The site on this oxidoreductase posed a mixed chemical problem: its strands and loops set nonpolar side chains among charged and polar ones, so a binder had to cover the former while satisfying the latter. The binder was a nanobody, and each chain was numbered sequentially rather than by an antibody scheme. All structures and outcomes here were computed, and real binding may differ.

Target sequence: MPLVSWEPLRGSADALDPVAEALGGDPSKSLLVQETAELAAVAASLGKPTQLIWQRLRRGIYHEAILSVEGVITLSDGRSFTDPTSAANAAQAVTDADGWRVWRVGVHGAHLGDLRDDLADRSF

Starting nanobody: QVQLVESGGGLVQVGGSLRLSCVVSGSISSLGLIGWYRQAPGKRREMVADILSSGFTDYAGSVKGRFTISRDNAKKTSYLQMNNVKPEDTGVYYCRLLFYGDYWGQGTQVTVSS

Predicted structure:
Amino acid sequence: MPLVSWEPLRGSADALDPVAEALGGDPSKSLLVQETAELAAVAASLGKPTQLIWQRLRRGIYHEAILSVEGVITLSDGRSFTDPTSAANAAQAVTDADGWRVWRVGVHGAHLGDLRDDLADRSF
Amino acid sequence: QVQLVESGGGLVQVGGSLRLSCVVSGSISSLGLIGWYRQAPGKRREMVADILSSGFTDYAGSVKGRFTISRDNAKKTSYLQMNNVKPEDTGVYYCRLLFYGDYWGQGTQVTVSS
């Protein structure tokens, strides 16, 4: 009987990350798929195209974007992304941004991560 | 170094129209998000409309379909066209600029009379 479930079958099955195994063993791809689904859920809950702002006064950072109802973030230069971290990395030309913490819904709105977490809480 | 000055407020009859302007001056080469907010006596300041540098707009539900925000980047000016005004639109209207800073104007009074 082959491995495949999310339990530890460690006699013929390793304690593998099942999502990473399903996605070719790359945990980065698993995380991206999860972020894409989470962003789509947030976008659907907002129900309309929505402004995103990333601003840090002391760090000289200002970026605008639009989140579509379908979960696509489009930057001011026209580049589009289906997860917030890829959008943030592209906007600031970095590799280590946390898109769930940097993008706000409008000037006084929640961060995307807060909205994601609110939806997760409601599911329980 | 950056200043926002609102103008165009005043007295307007119910059902009438009024156009507010916000002029941004100072050492700033371009503008980010411009917003209009209002505060009625005894109430908290609330968002009315926002416009991104791209021209993308968002509105409070209470004004959607009646108010229109616009901007003229060459003049560093935003406009709030207020149509079909109601008594609940009475208040002080503030312009806000969000860019590398967060700047507010001093406000302009709008009074809707019957």
């Amino acid at each position: 009987m082959p491995l495949v479930s999310w339990e530890p079958l460690r006699g013929s099955a390793d304690a593998l990350d099942p999502v990473a195994e399903a996605l070719g063993g790359d945990p980065s791809k698993s995380l991206l798929v999860q972020e894409t689904a989470e962003l789509a859920a947030v976008a659907a809950s907002l129900g309309k195209p929505t402004q995103l702002i990333w601003q840090r006064l002391r760090r000289g950072i200002y970026h605008e974007a639009i989140l579509s109802v379908e979960g696509v973030i489009t930057l001011s230069d026209g580049r589009s992304f289906t997860d917030p971290t890829s959008a943030a990395n592209a906007a600031q030309a970095v590799t280590d941004a946390d898109g769930w913490r940097v993008w706000r819904v409008g000037v006084h709105g929640a961060h995307l991560g807060d909205l994601r977490d609110d939806l997760a809480d409601r599911s329980f | 170094q950056v200043q926002l000055v609102e103008s165009g407020g005043g007295l307007v009859q119910v059902g009438g129209s009024l156009r507010l302007s916000c002029v941004v001056s100072g050492s700033i080469s371009s503008l980010g998000l411009i917003g209009w907010y209002r505060q009625a006596p005894g109430k908290r300041r609330e968002m009315v409309a926002d416009i991104l540098s791209s021209g993308f707009t968002d509105y409070a539900g209470s004004v959607k379909g009646r108010f229109t925000i616009s901007r003229d980047n060459a003049k560093k000016t935003s406009y709030l066209q207020m149509n079909n005004v109601k008594p609940e639109d009475t208040g002080v209207y503030y312009c806000r600029l969000l860019f590398y800073g967060d700047y507010w104007g001093q406000g302009t009074q709008v009074t809707v009379s019957s």

S53->H replaced a CDR2 serine that hydrogen-bonded to target E64 through both backbone and side chain. The entry was a large predicted regression from the starting design. No reliable pose emerged, perhaps because an imidazole could not fit where the small hydroxyl had.

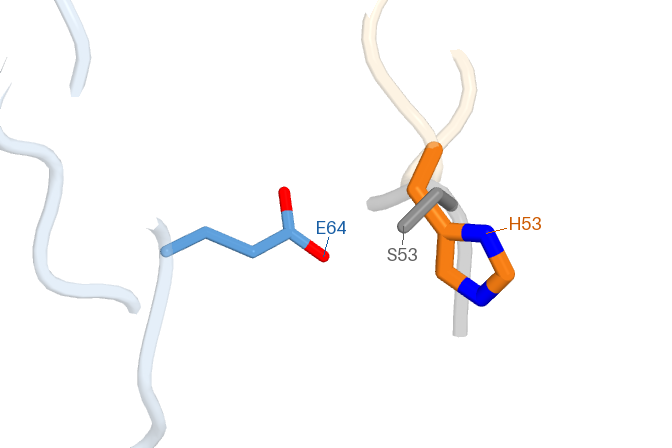
S53->H beside target E64, with the old side chain gray, the new one orange and target residues blue. In every panel, a dashed line is a polar contact in that particular model; the text follows the consensus of the predictions, so the two can differ.

S53->T + R96->P changed the same serine and a CDR3 arginine that lay against target V107 and hydrogen-bonded to H108. The call was predicted binding sharply down. The complex was left uncertain; threonine's methyl, proline's backbone constraint or both could have been responsible.

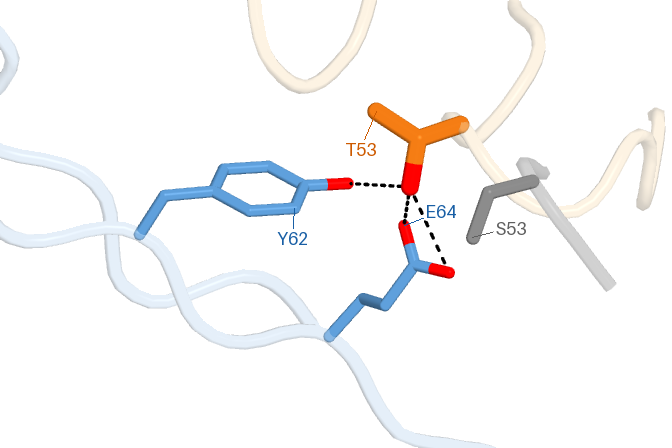
S53->T with target Y62 and E64.

F99->Q removed a CDR3 ring that rested on target Y62 while its backbone bonded to target Q55. The interface was predicted to become stronger, and this mutant became the current lead. Glutamine kept the backbone bond without the packing, suggesting that the ring was dispensable.

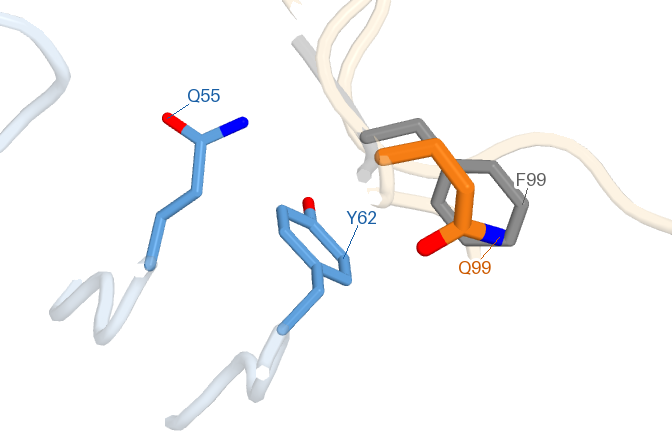
F99->Q with target Q55 and Y62.

L33->W + L98->V + Y100->F altered CDR1 and CDR3. Binder L33 had touched target I53 and V107, with backbone bonds to Y62 and E64; L98 had met target Q55, Y62 and V107; Y100 had covered target G60 through Y62. The prediction fell far below the current lead. No pose was dependable, possibly because of tryptophan's bulk, though no edit was isolated.

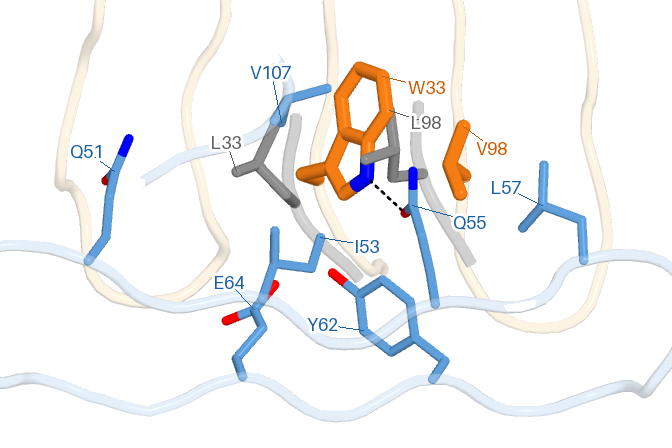
L33->W + L98->V with target Q51, I53, Q55, L57, Y62, E64 and V107.

G32->D + R96->L + L98->W replaced a CDR1 glycine grazing target Y62 and E64, the arginine bonded to target H108, and the same CDR3 leucine. Computed binding was far down. The binder could not be placed with confidence; added bulk or the loss of arginine's hydrogen bond were plausible causes.

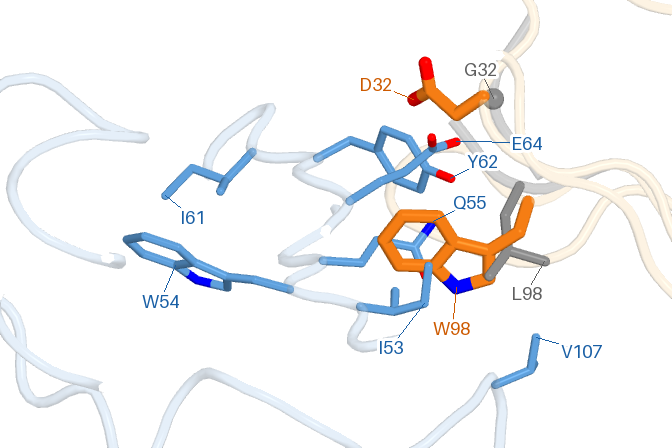
L98->W + G32->D, overlaid on the earlier pose, with target I53, W54, Q55, I61, Y62, E64 and V107.

D50->S + Y100->R changed a CDR2 aspartate that skimmed target Q51 and V107, and the tyrosine over target G60 through Y62. The modelled interface became neither stronger nor weaker, so neither edit was kept. Serine bonded to target Q51 and arginine to the target G60 backbone, perhaps offsetting reduced packing by binder positions 98 and 100.

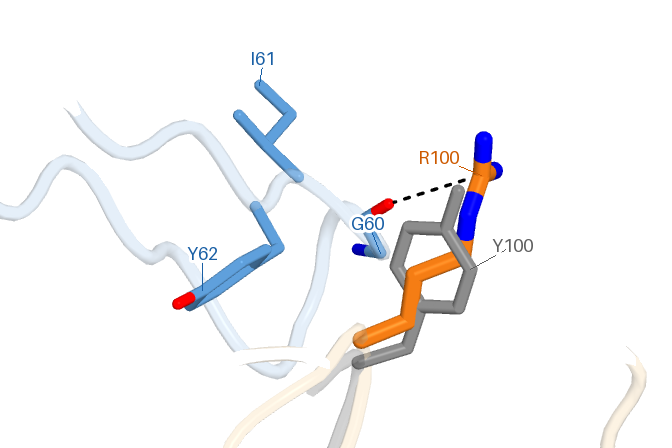
Y100->R with target G60, I61 and Y62.

F56->I replaced a CDR2 ring lying across target P49, Q51 and I66. The entry was a steep predicted regression. No credible pose remained, and isoleucine's branching next to the backbone may have suited this patch poorly.

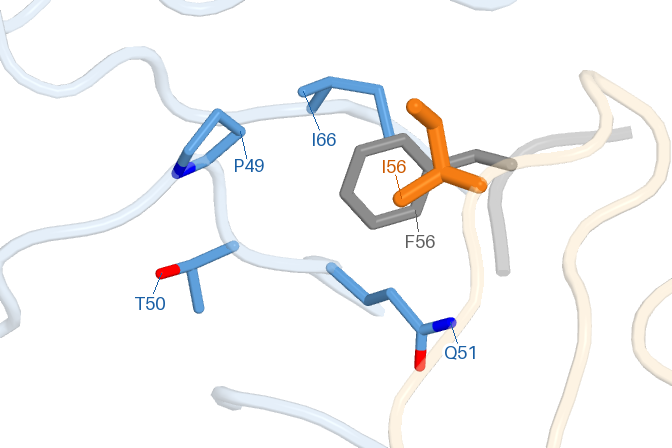
F56->I with target P49, T50, Q51 and I66.

G32->H + L52->N changed the glycine near target Y62 and E64 and a CDR2 leucine against target Q51 and E64. The call was predicted binding down. Histidine reached target Y62, but asparagine retained only E64, and binder G101 lost its backbone bond to target Q55. The losses probably outweighed the gain.

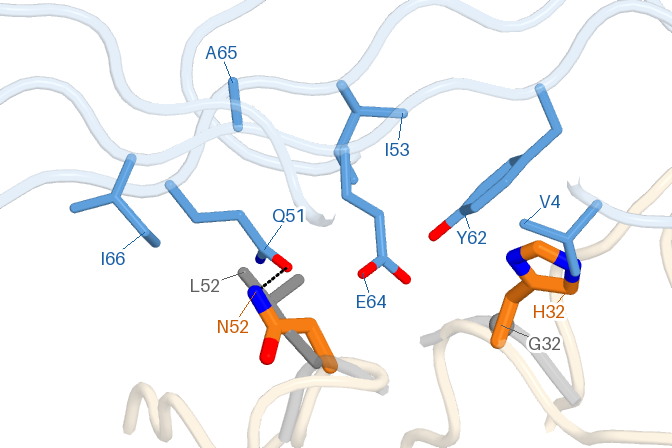
L52->N + G32->H with target V4, Q51, I53, Y62, E64, A65 and I66.

F56->L + Y100->R replaced the rings over target P49, Q51 and I66 and over target G60 through Y62. The interface was expected to strengthen, and both edits entered the current lead. Leucine kept the old contacts, adding target T50 and a backbone bond to Q51, while arginine touched target G60 and bonded to its backbone. Leucine, branching farther out than isoleucine, may have let CDR2 settle closer.

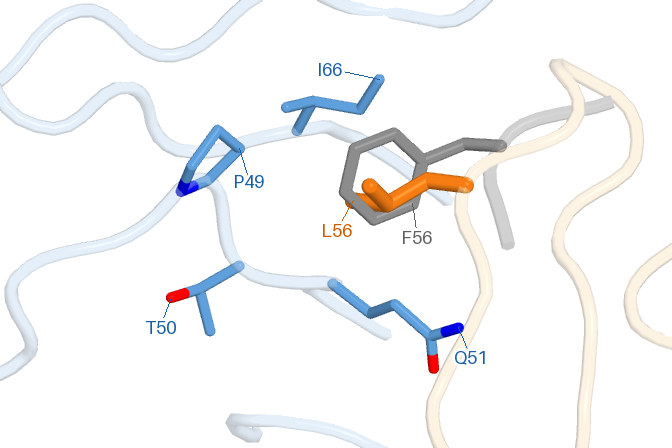
F56->L with target P49, T50, Q51 and I66.

L33->I rearranged the side chain seated on target I53 and V107, at a residue whose backbone bonded to target Y62. The prediction was a large regression from the current lead. With no trustworthy pose for this isomer, shape appeared to matter beyond hydrophobicity.

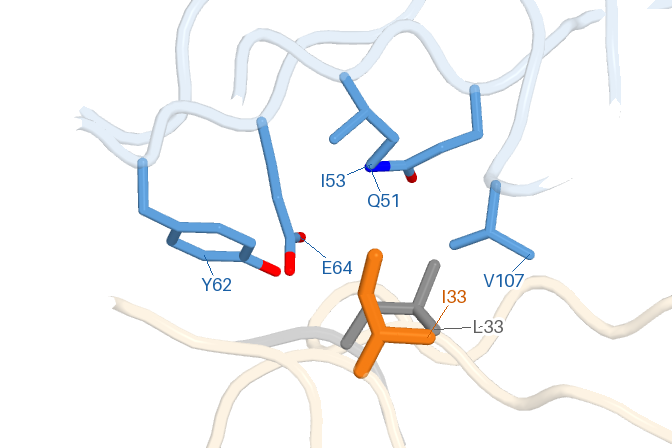
L33->I with target Q51, I53, Y62, E64 and V107.

L33->V + L56->H changed that leucine and the one covering target P49, T50, Q51 and I66. Predicted binding was heavily down. Valine met target Y62 and E64 instead of I53 and V107, and histidine lost target T50. Binder D58 gained a salt bridge to target K48, while binder D50 lost a bond to target Q51. Poorer nonpolar packing was the likely cost.

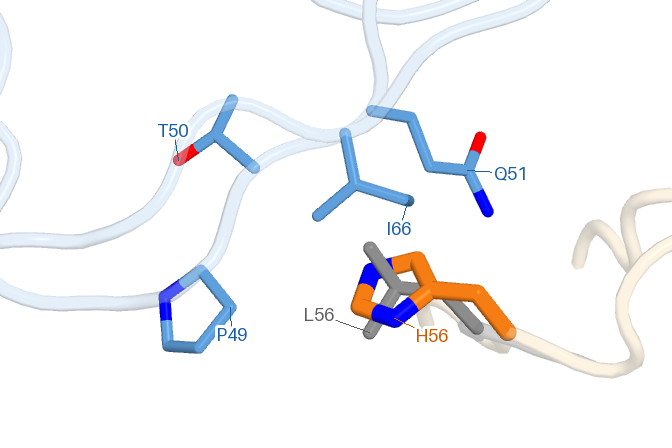
L56->H with target P49, T50, Q51 and I66.

L56->Q + D58->T + G101->L replaced the same CDR2 leucine, an aspartate then only brushing target K48 and Q51, and the CDR3 glycine bonded to target Q55. The modelled interface became much weaker. Glutamine bonded to the target P49 backbone and threonine to target Q51, but packing at position 56 shrank to target I66, and position 101 lost its backbone bond. The new polar contacts apparently could not compensate.

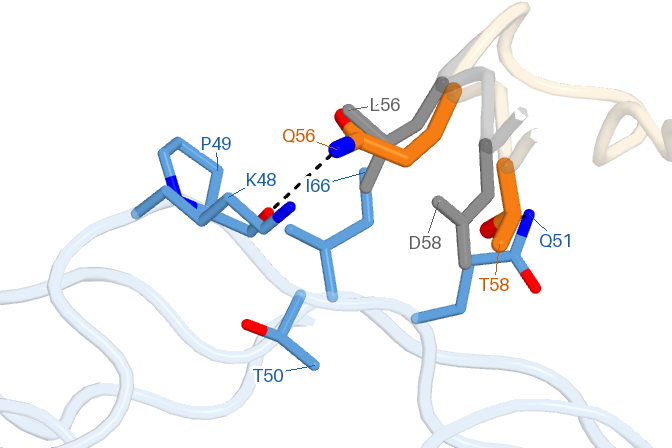
L56->Q + D58->T with target K48, P49, T50, Q51 and I66.

L33->A shortened the leucine on target I53 and V107. The entry was a major predicted regression. Both contacts vanished, although alanine's backbone bonded to target Y62 and E64 and binder D58 paired with target K48. This pointed to leucine's nonpolar packing as the important contribution.

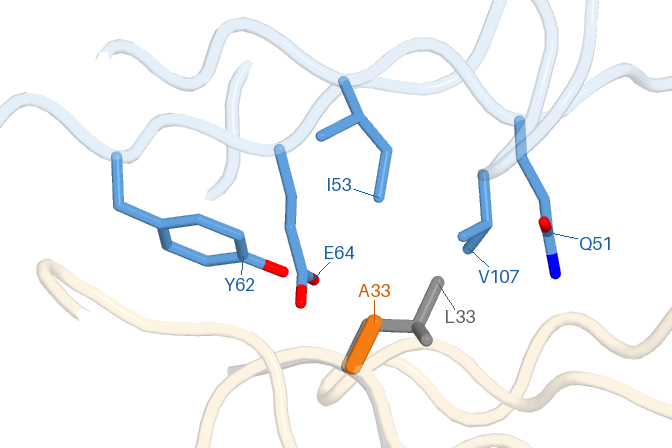
L33->A with target Q51, I53, Y62, E64 and V107.

D50->S + L52->I + L98->F changed the aspartate now bonded to target Q51, the leucine on target Q51 and E64, and the leucine on target Q55, Y62 and V107. The call was predicted binding up, and all three joined the current lead. Serine preserved the bond, isoleucine added target I66, phenylalanine kept only target V107, and binder D58 bridged to target K48. Broader CDR2 packing or one fewer acid may have helped, but the credit could not be divided.

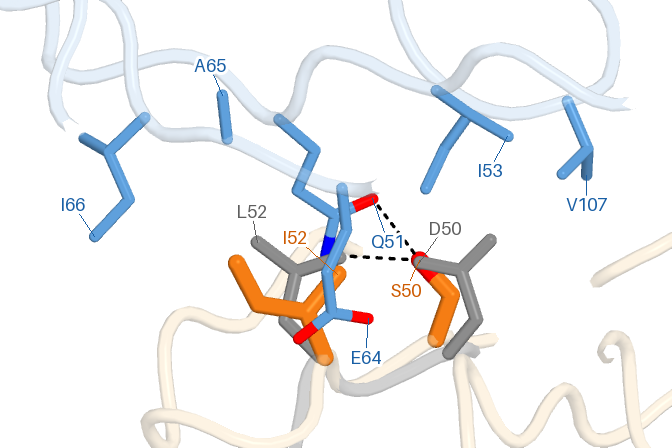
L52->I + D50->S with target Q51, I53, E64, A65, I66 and V107.

L56->W + F98->V enlarged the residue on target P49 through Q51 and I66 and shrank the one on target V107. The interface was predicted to weaken greatly. The binder adopted a different pose, with tryptophan on target V107 and H108 and valine on target G60 through Y62, suggesting that the original arrangement could not accommodate the pair.

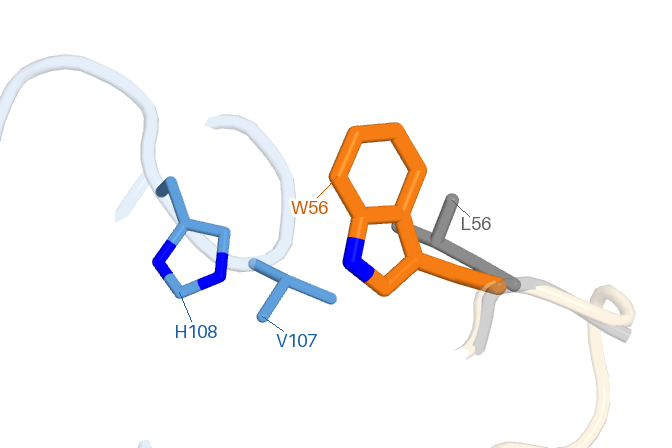
L56->W with target V107 and H108, the old binder overlaid on the new pose.

D58->S removed the CDR2 carboxylate paired with target K48. The prediction dropped far below the current lead. No convincing pose was found. A short, neutral serine could not form the salt bridge, which seemed important here even though an earlier lead had lacked it.

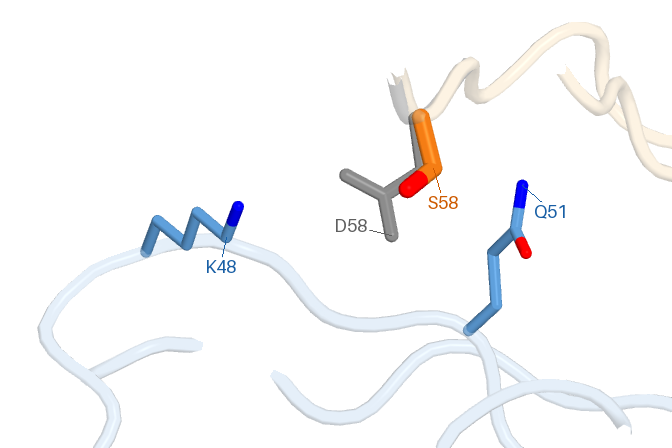
D58->S, overlaid on the earlier pose, with target K48 and Q51.

R100->Y restored tyrosine where arginine leaned on target G60. Predicted binding was down. Tyrosine covered target G60 through Y62, binder F98 gained target I53 and Q55, and binder L33 added a backbone bond to target E64. However, binder I52 lost target I66, and binder G101 its bond to target Q55. Arginine was favored in this background, though the contacts did not clearly explain why.

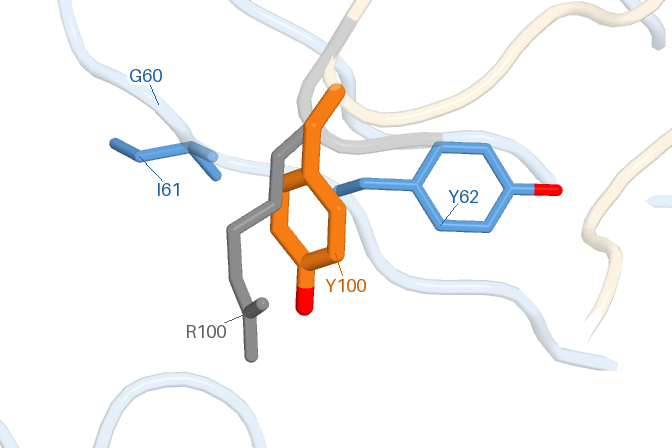
R100->Y with target G60, I61 and Y62.

The best design carried D50->S + L52->I + F56->L + L98->F + F99->Q + Y100->R. It had a confidently modelled interface and was predicted to be far better than the start.

Final nanobody: QVQLVESGGGLVQVGGSLRLSCVVSGSISSLGLIGWYRQAPGKRREMVASIISSGLTDYAGSVKGRFTISRDNAKKTSYLQMNNVKPEDTGVYYCRLFQRGDYWGQGTQVTVSS

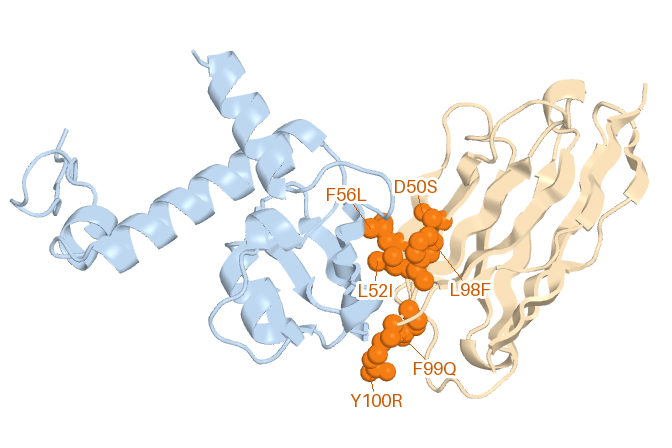
The final complex, with the target pale blue, the binder pale orange and side chains differing from the start as orange spheres.

The predictions favored closely fitted nonpolar side chains: leucine at binder position 33 against target I53 and V107, and leucine at 56 across target P49 through Q51 and I66. Around these, they favored a small hydroxyl at 53 for target E64, an acid at 58 for target K48, glutamine over phenylalanine at 99 and, in the final background, arginine over tyrosine at 100. Backbone bonds from binder Q99 and G101 held target Q55, while framework Y37 and M47 met target H108. Binder S50, I52 and F98 were supported only as a group. The clearest things to avoid were shortening position 33, branching next to the backbone at 33 or 56, histidine at 53 and loss of the charge at 58. Extra hydrogen bonds did not rescue mutants that gave up the central leucine packing.